# Fitting a two-helix minibinder to a DUF4404 protein

The starting design is a 92-residue minibinder whose two long helices lie against a mostly helical DUF4404 family protein from Motilimonas.

Target: MLNKSIFESRWEATMKQIKQDLEGLHQAINHELPADECTAASLKQVAQEIHLALETGHSPQADFNQQLETELLAFSEEHPRVAQAIRNLINTLSGMGV

Starting design: SKKLKKSLERLVRIYDFLITLLVQLYNRIAKQFKELIEENEEEAEENPEMAEELEEIIEELKEDKEKVKKMFIEYLMELLITKNKFKNAIAN

Predicted starting complex, target first:
Amino acid sequence: MLNKSIFESRWEATMKQIKQDLEGLHQAINHELPADECTAASLKQVAQEIHLALETGHSPQADFNQQLETELLAFSEEHPRVAQAIRNLINTLSGMGV
Amino acid sequence: SKKLKKSLERLVRIYDFLITLLVQLYNRIAKQFKELIEENEEEAEENPEMAEELEEIIEELKEDKEKVKKMFIEYLMELLITKNKFKNAIAN
């Protein structure tokens, strides 16, 4: 049986931390990387991708964690500040399940 | 430049991994809301004397579940919008 008080505390803390991690990631990206404006067609695609993600589950590939770590380590050689912000977010997204 | 495009291509792939992790987290949280709501609904059926208090708890949980879903959609939208900005930058 889930304890309602503990559950409320955990999800609230997690969502707040995700917001902080995303703000840090956005700031790090803005310092180092260009980004073009998103077009109206891209926004329609984004809305479709959100709908699909919420309607279907995401089953990770075999070796998902290894592939992510490989990409992140290679990226960190050129953009270590952005890579650290990504690692912070990964830790938050993975922490609730442990 | 070629170095920048390679970095952006890698970043797009990393964002796909982040989106997967975010969706998996949402599914875990949504399942926990569902289970807690069902437990309180069963208790309200078994204990009519407590039904008014339990219905208040159930409504709060349903409101919180919707709030979490809206917050999750905002975060997912931010990741997807940013990923598409990188993809547009790669295309140029």

Helix 1 of the binder runs past the target's F75, E71, F64 and L93. Helix 2 passes the target's W11, M15, L22, I50 and V46. All structures and binding outcomes here are computational estimates, and none has been measured.

Each variant is compared with the current lead, initially the starting design. Replacements always refer to the binder.

## Helix 2 and the start of helix 1

Q: Binder E60 forms a salt bridge with target K4, while Y75 lies against target M15, I18, K19 and L22 and hydrogen-bonds to M15's backbone. What do E60→D and Y75→F do?

A: They are predicted to be tolerated, and the lead stays. The shorter aspartate loses the salt bridge. Phenylalanine gives up the hydrogen bond but keeps the packing, suggesting that the ring matters more than its hydroxyl.

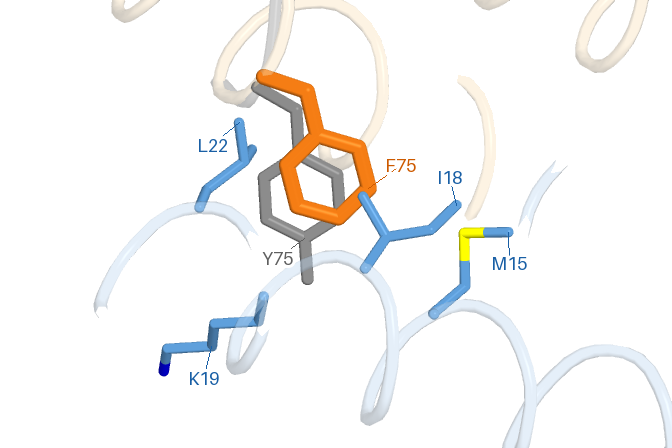
Y75→F beside target M15, I18, K19 and L22, with the old side chain gray, the new one orange and target residues blue. Only one of the repeated predictions is pictured each time, with dashes for its possible hydrogen bonds; only those that persist from model to model count as bonds in the text.

Q: What about L4→F, K67→Y, M77→I and K85→R? The old residues, in order, touch target P34, graze W11, meet I50, and rest on A35 and D36.

A: The prediction is essentially unchanged. Binder F4 moves to target L33, Y67 rests on W11, I77 keeps I50, and R85 lies along D36 and E37. These positions seem to offer some latitude.

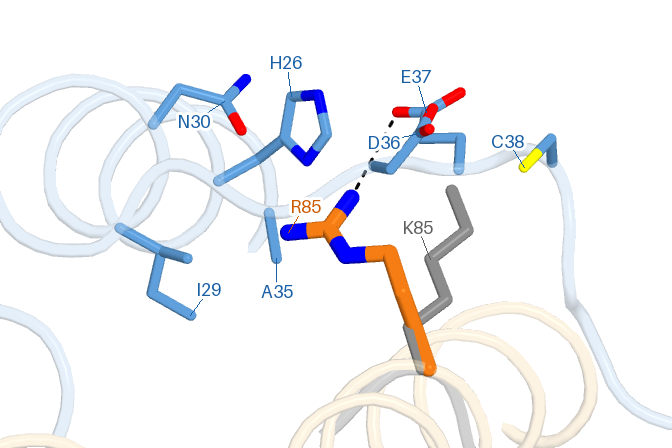
K85→R near target A35, D36 and E37.

Q: Binder L11 contacts target F75, Y26 contacts L54, E35 skims L2, and I81 meets L43 and V46. How does a variant with L11→Y, Y26→T, E35→G and I81→E fare?

A: It comes out far behind in the prediction. The binder shifts, with Y11 reaching target I29, L33 and V82 and hydrogen-bonding to H79, while E81 largely leaves its hydrophobic partners. A bulkier ring and a charge on a nonpolar patch are both plausible causes.

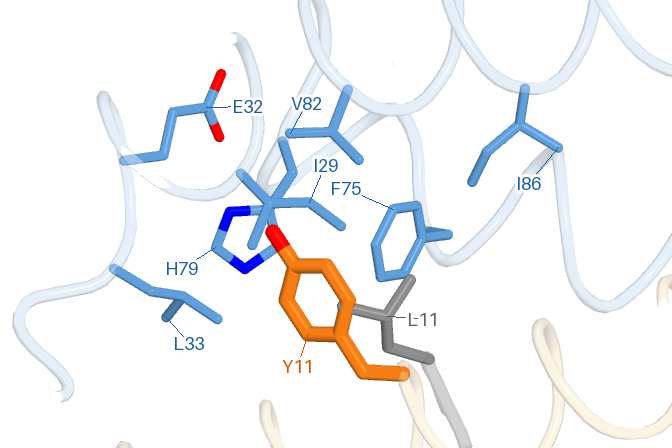
L11→Y among target I29, L33, F75, H79 and V82.

## The middle of helix 1 and the neighboring contacts

Q: Binder F17 sits on target F64, Q67 and L68, Q24 hydrogen-bonds to H58's backbone, E39 touches M1, and E60 pairs with K4. What follows from F17→M, Q24→S, E39→V and E60→Y?

A: Predicted binding stays about level. Methionine, flexible and nonpolar, keeps the phenylalanine's partners. Binder S24 turns to target V98, V39 loses contact, and Y60 hydrogen-bonds to E8, perhaps offsetting the lost salt bridge.

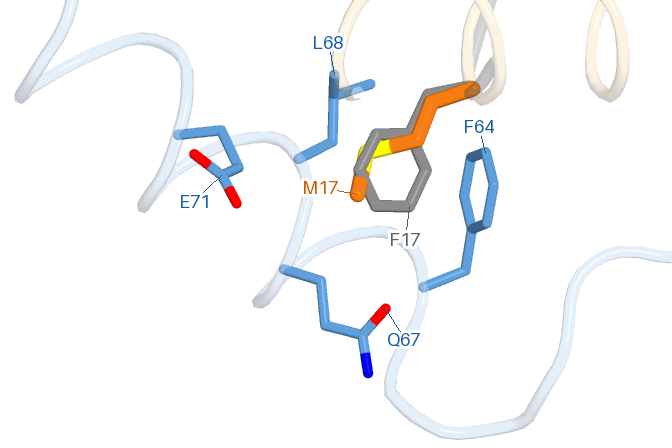
F17→M against target F64, Q67 and L68.

Q: Binder T20 touches target F64, and F86 touches I29. What happens with T20→W and F86→W?

A: This variant is expected to be a weaker binder. W86 retains target I29, but W20 leaves F64 for S59, and binder I14 loses target L72. The large rings may disturb how helix 1 sits, though neither is tested alone.

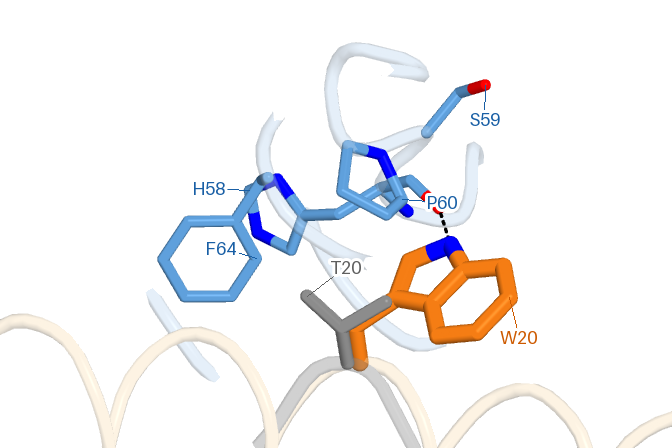
T20→W near target H58, S59, P60 and F64.

Q: How do V23→I and F33→L compare, given that V23 meets target H58 and F33 meets F7 and W11?

A: The prediction barely moves. Binder I23 adds target A53. The smaller L33 keeps F7 but loses W11, which binder I29 picks up, possibly compensating.

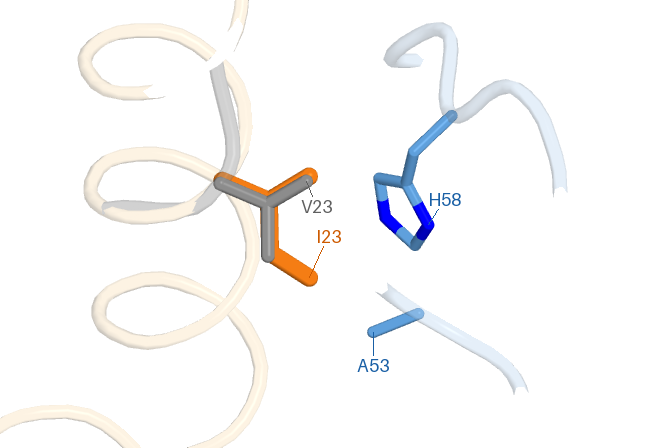
V23→I beside target A53 and H58.

Q: Binder E60 pairs with target K4, and I81 rests on L43 and V46. What is the effect of E60→G and I81→V?

A: Both together are predicted to be tolerated. Glycine makes no lasting contact, so the salt bridge looks dispensable. Valine moves to target C38 and, unlike the earlier glutamate, keeps position 81 nonpolar.

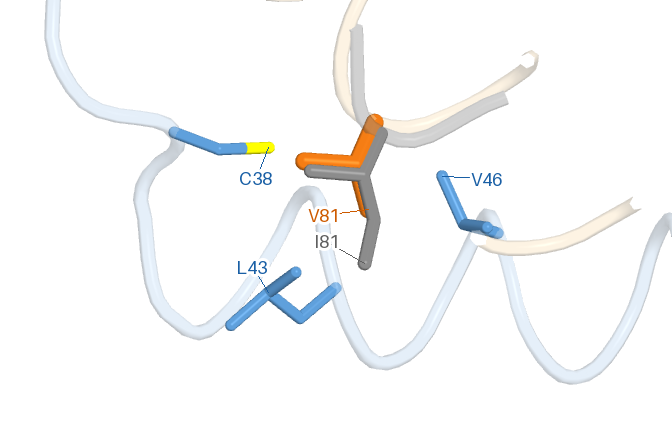
I81→V near target C38, L43 and V46.

Q: What comes of L4→R, Y15→K, Y26→E and E78→R? The old side chains lie, respectively, on target P34, on L25 and I29, on L54, and on L22.

A: The variant is predicted to bind much more weakly. The pose changes: binder K15 abandons its nonpolar partners for a salt bridge with target E49, while R4, E26 and R78 make little or no contact. Putting charges in place of the two packed tyrosines is a likely cause.

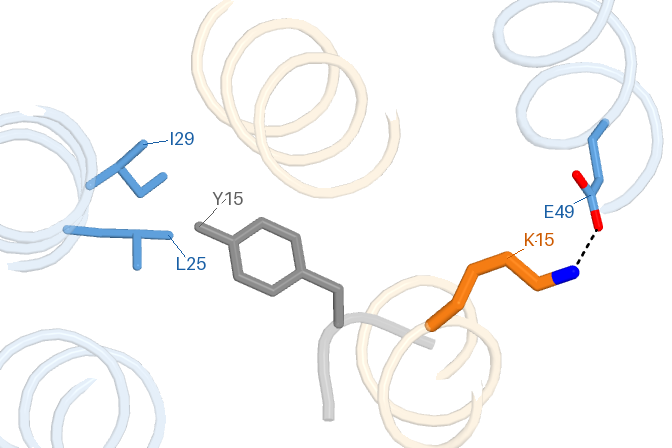
Y15→K with target L25, I29 and E49.

Q: Binder L25 lies against target L93 and M96, while E35 only brushes L2. Where do L25→K and E35→N leave the design?

A: Roughly where it was in the prediction. N35 makes no lasting contact. The lysine's carbon chain still covers target L93, and its tip hydrogen-bonds to the backbone of G95 and G97, which may explain why a charge fits here.

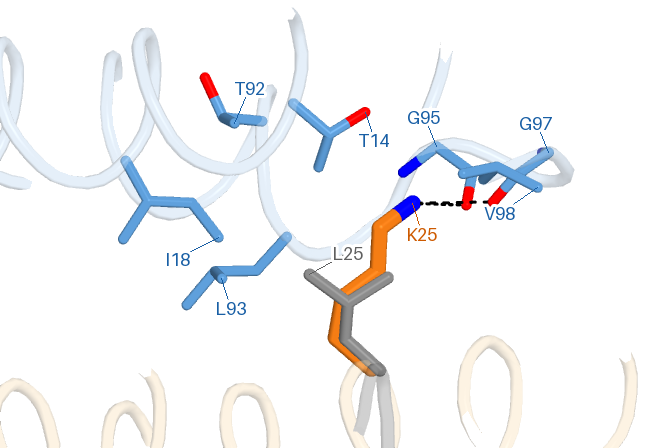
L25→K beside target L93, G95 and G97.

## The surfaces around target E71, I50 and L93

Q: Binder R13 forms a salt bridge with target E71, and L80 covers V46, E49 and I50. What do R13→E and L80→Q bring?

A: They are predicted to be damaging. Binder E13 now puts a negative charge beside target E71, and Q80 retains only V46. Repulsion, reduced hydrophobic packing or both could be responsible.

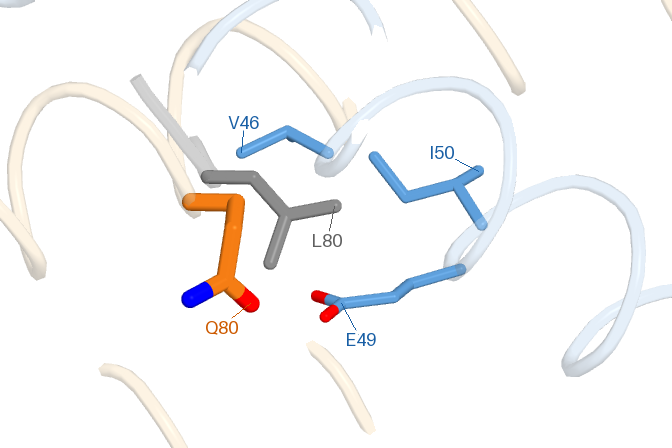
L80→Q beside target V46, E49 and I50.

Q: Binder E9 has no lasting contact, M77 touches target I50, L80 spans V46, E49 and I50, and T82 grazes I29. How about E9→K, M77→K, L80→Y and T82→E?

A: The variant roughly ties with the current lead in the prediction. Y80 keeps the leucine's partners, suggesting that a ring can cover this patch too. Binder K9 stays clear, K77 makes only glancing contact, and E82 hydrogen-bonds to target H26.

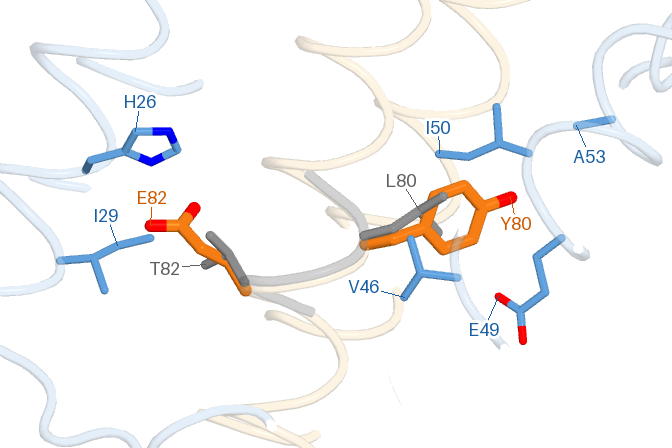
L80→Y and T82→E with target H26, V46, E49 and I50.

Q: Binder I14 nestles among target E71, L72, F75 and I86, Q32 meets L2 and F7, I57 meets K4, and M77 meets I50. What is the result of I14→R, Q32→A, I57→E and M77→V?

A: It falls far behind in the prediction. No reliable binding arrangement emerges, so the new contacts are unknown. Forcing arginine into the mostly hydrophobic site of I14 is a reasonable suspect, but the other replacements may contribute.

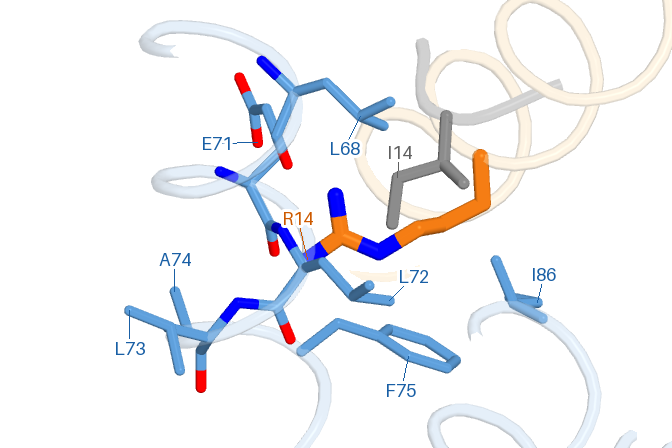
I14→R, with the variant laid onto the earlier design's pose, among target E71, L72, F75 and I86.

Q: Binder L21 contacts target F64, I90 and L93, Q24 and R28 hydrogen-bond to the backbones of H58 and L93, and M71 touches M15. What happens with L21→W, Q24→V, R28→Q and M71→L?

A: A much weaker binder is expected. W21 trades target I90 for S94, V24 packs without the hydrogen bond, Q28 loses contact, and L71 keeps M15. Since serine is tolerated at 24, crowding at 21 or the loss of R28's backbone bond seems a likelier explanation.

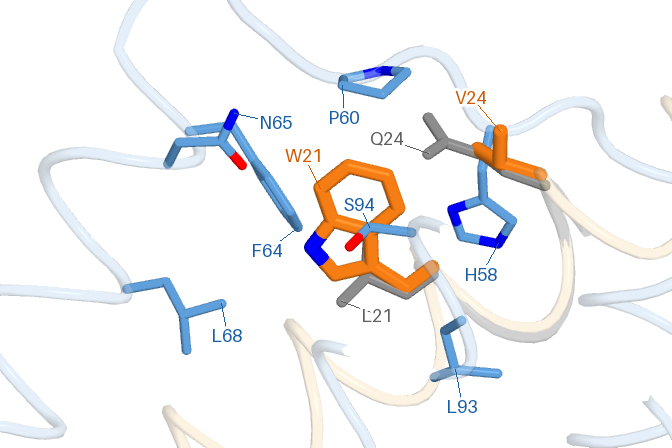
L21→W and Q24→V near target H58, P60, F64, L93 and S94.

Q: Binder Q32 lies on target L2 and F7, M71 on M15 and L76 on I50, while K83 skims E49. How do Q32→R, M71→N, L76→N and K83→F perform?

A: They are predicted to be severely damaging. Binder R32 keeps only target F7, N71 hardly reaches M15, and F83 finds no partner. N76 still meets I50, but the polar asparagines probably suit this hydrophobic surface poorly.

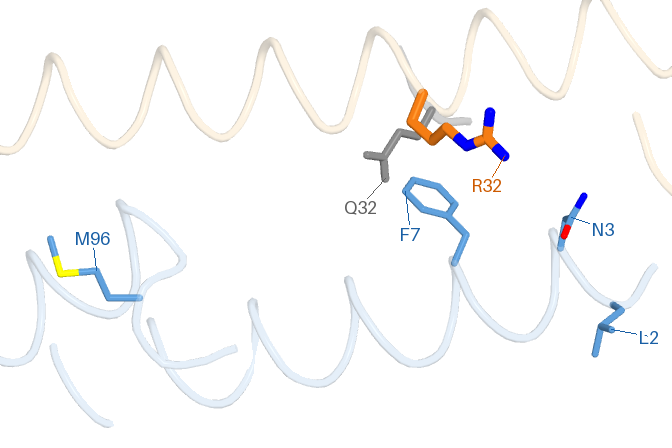
Q32→R near target L2, F7 and M96.

## The late turns of helix 2 and the ends of helix 1

Q: Binder K6 makes no lasting contact, I73 touches target I50 and L54, Y75 sits among M15, I18, K19 and L22, and N84 touches S42. What do K6→R, I73→P, Y75→F and N84→Y do?

A: The variant comes out ahead in the prediction and becomes the current lead, with all four replacements carried forward. Y84 stretches across target S42, Q45, V46 and E49, hydrogen-bonding to E49. Binder R6 stays clear, P73 keeps only L54, and F75 retains its packing. The tyrosine's wider coverage is a plausible source of the gain, although proline could also reshape the helix.

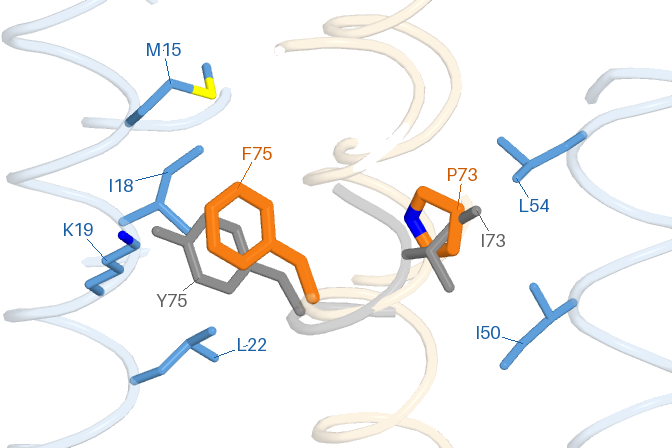
Y75→F and I73→P with target M15, I18, K19, L22, I50 and L54.

Q: In this lead, binder L4 touches target P34 and N40 has no regular partner. What is the effect of L4→R and N40→Y?

A: The pair is predicted to bind more tightly, and both replacements pass into the new lead. Binder R4 hydrogen-bonds to the backbone of target P34, and Y40 rests against target K4. Either could help. L4→R also appears in the earlier shifted variant, so its value may depend on the accompanying replacements.

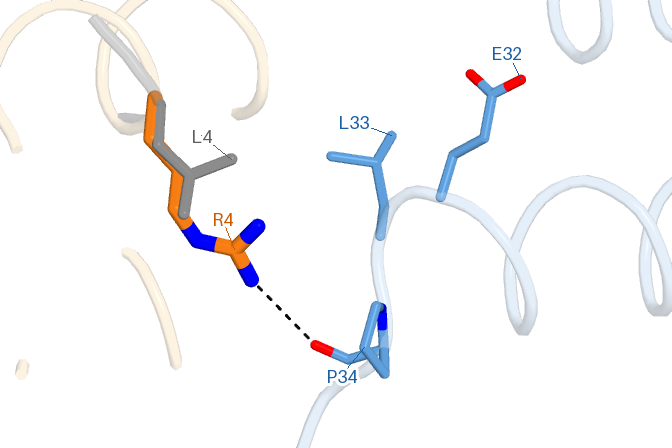
L4→R beside target E32, L33 and P34.

Q: Binder E60 pairs with target K4, L76 covers I50 and L54, L80 covers V46, E49 and I50, and T82 brushes I29. What about E60→W, L76→M, L80→V and T82→L?

A: This variant comes out behind in the prediction and is set aside. Binder W60 lies on target K4, M76 keeps its partners, and L82 meets H26. V80 loses I50, and binder Y84 loses S42. As with glutamine, incomplete coverage from position 80 may be the problem.

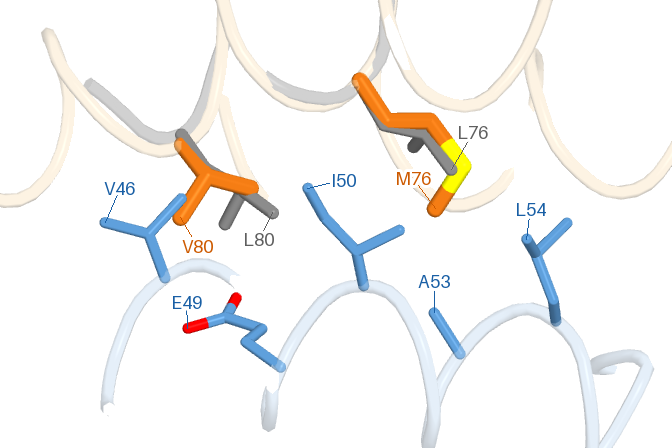
L80→V and L76→M against target V46, E49, I50 and L54.

## The interface as a whole

The best design overall carries L4→R, K6→R, N40→Y, I73→P, Y75→F and N84→Y. It comes out ahead of the start in the prediction, with a confidently modelled interface.

Final design: SKKRKRSLERLVRIYDFLITLLVQLYNRIAKQFKELIEEYEEEAEENPEMAEELEEIIEELKEDKEKVKKMFPEFLMELLITKYKFKNAIAN

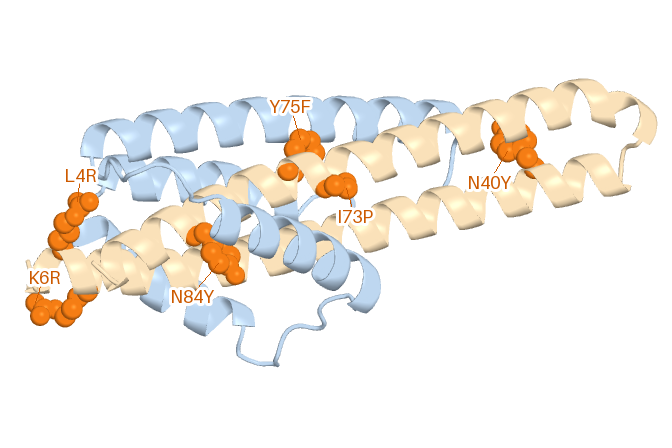
The whole final complex, with the target pale blue, the binder pale orange and side chains that differ from the start as orange spheres.

Because replacements come in groups, the lessons for single positions are inferences. On binder helix 1, the predictions favor keeping L11, I14, Y15, L18 and L21 against the target's hydrophobic surface, with phenylalanine or methionine at 17 and a small residue at 20. They also favor retaining R10 and R13 opposite target E71, and R28 near the target's C-terminal backbone.

On helix 2, they favor an aromatic ring at 75, nonpolar residues at 76 and 81, and leucine or tyrosine at 80 to span target V46 and I50. Binder Y84, R4 and Y40 add contacts at the edges in the improved designs, while position 60 looks flexible.

The predictions argue against charges at binder positions 14, 15, 26 and 81, bulkier rings at 11, 20 and 21, asparagines at 71 and 76, and an acidic residue at 13 facing target E71.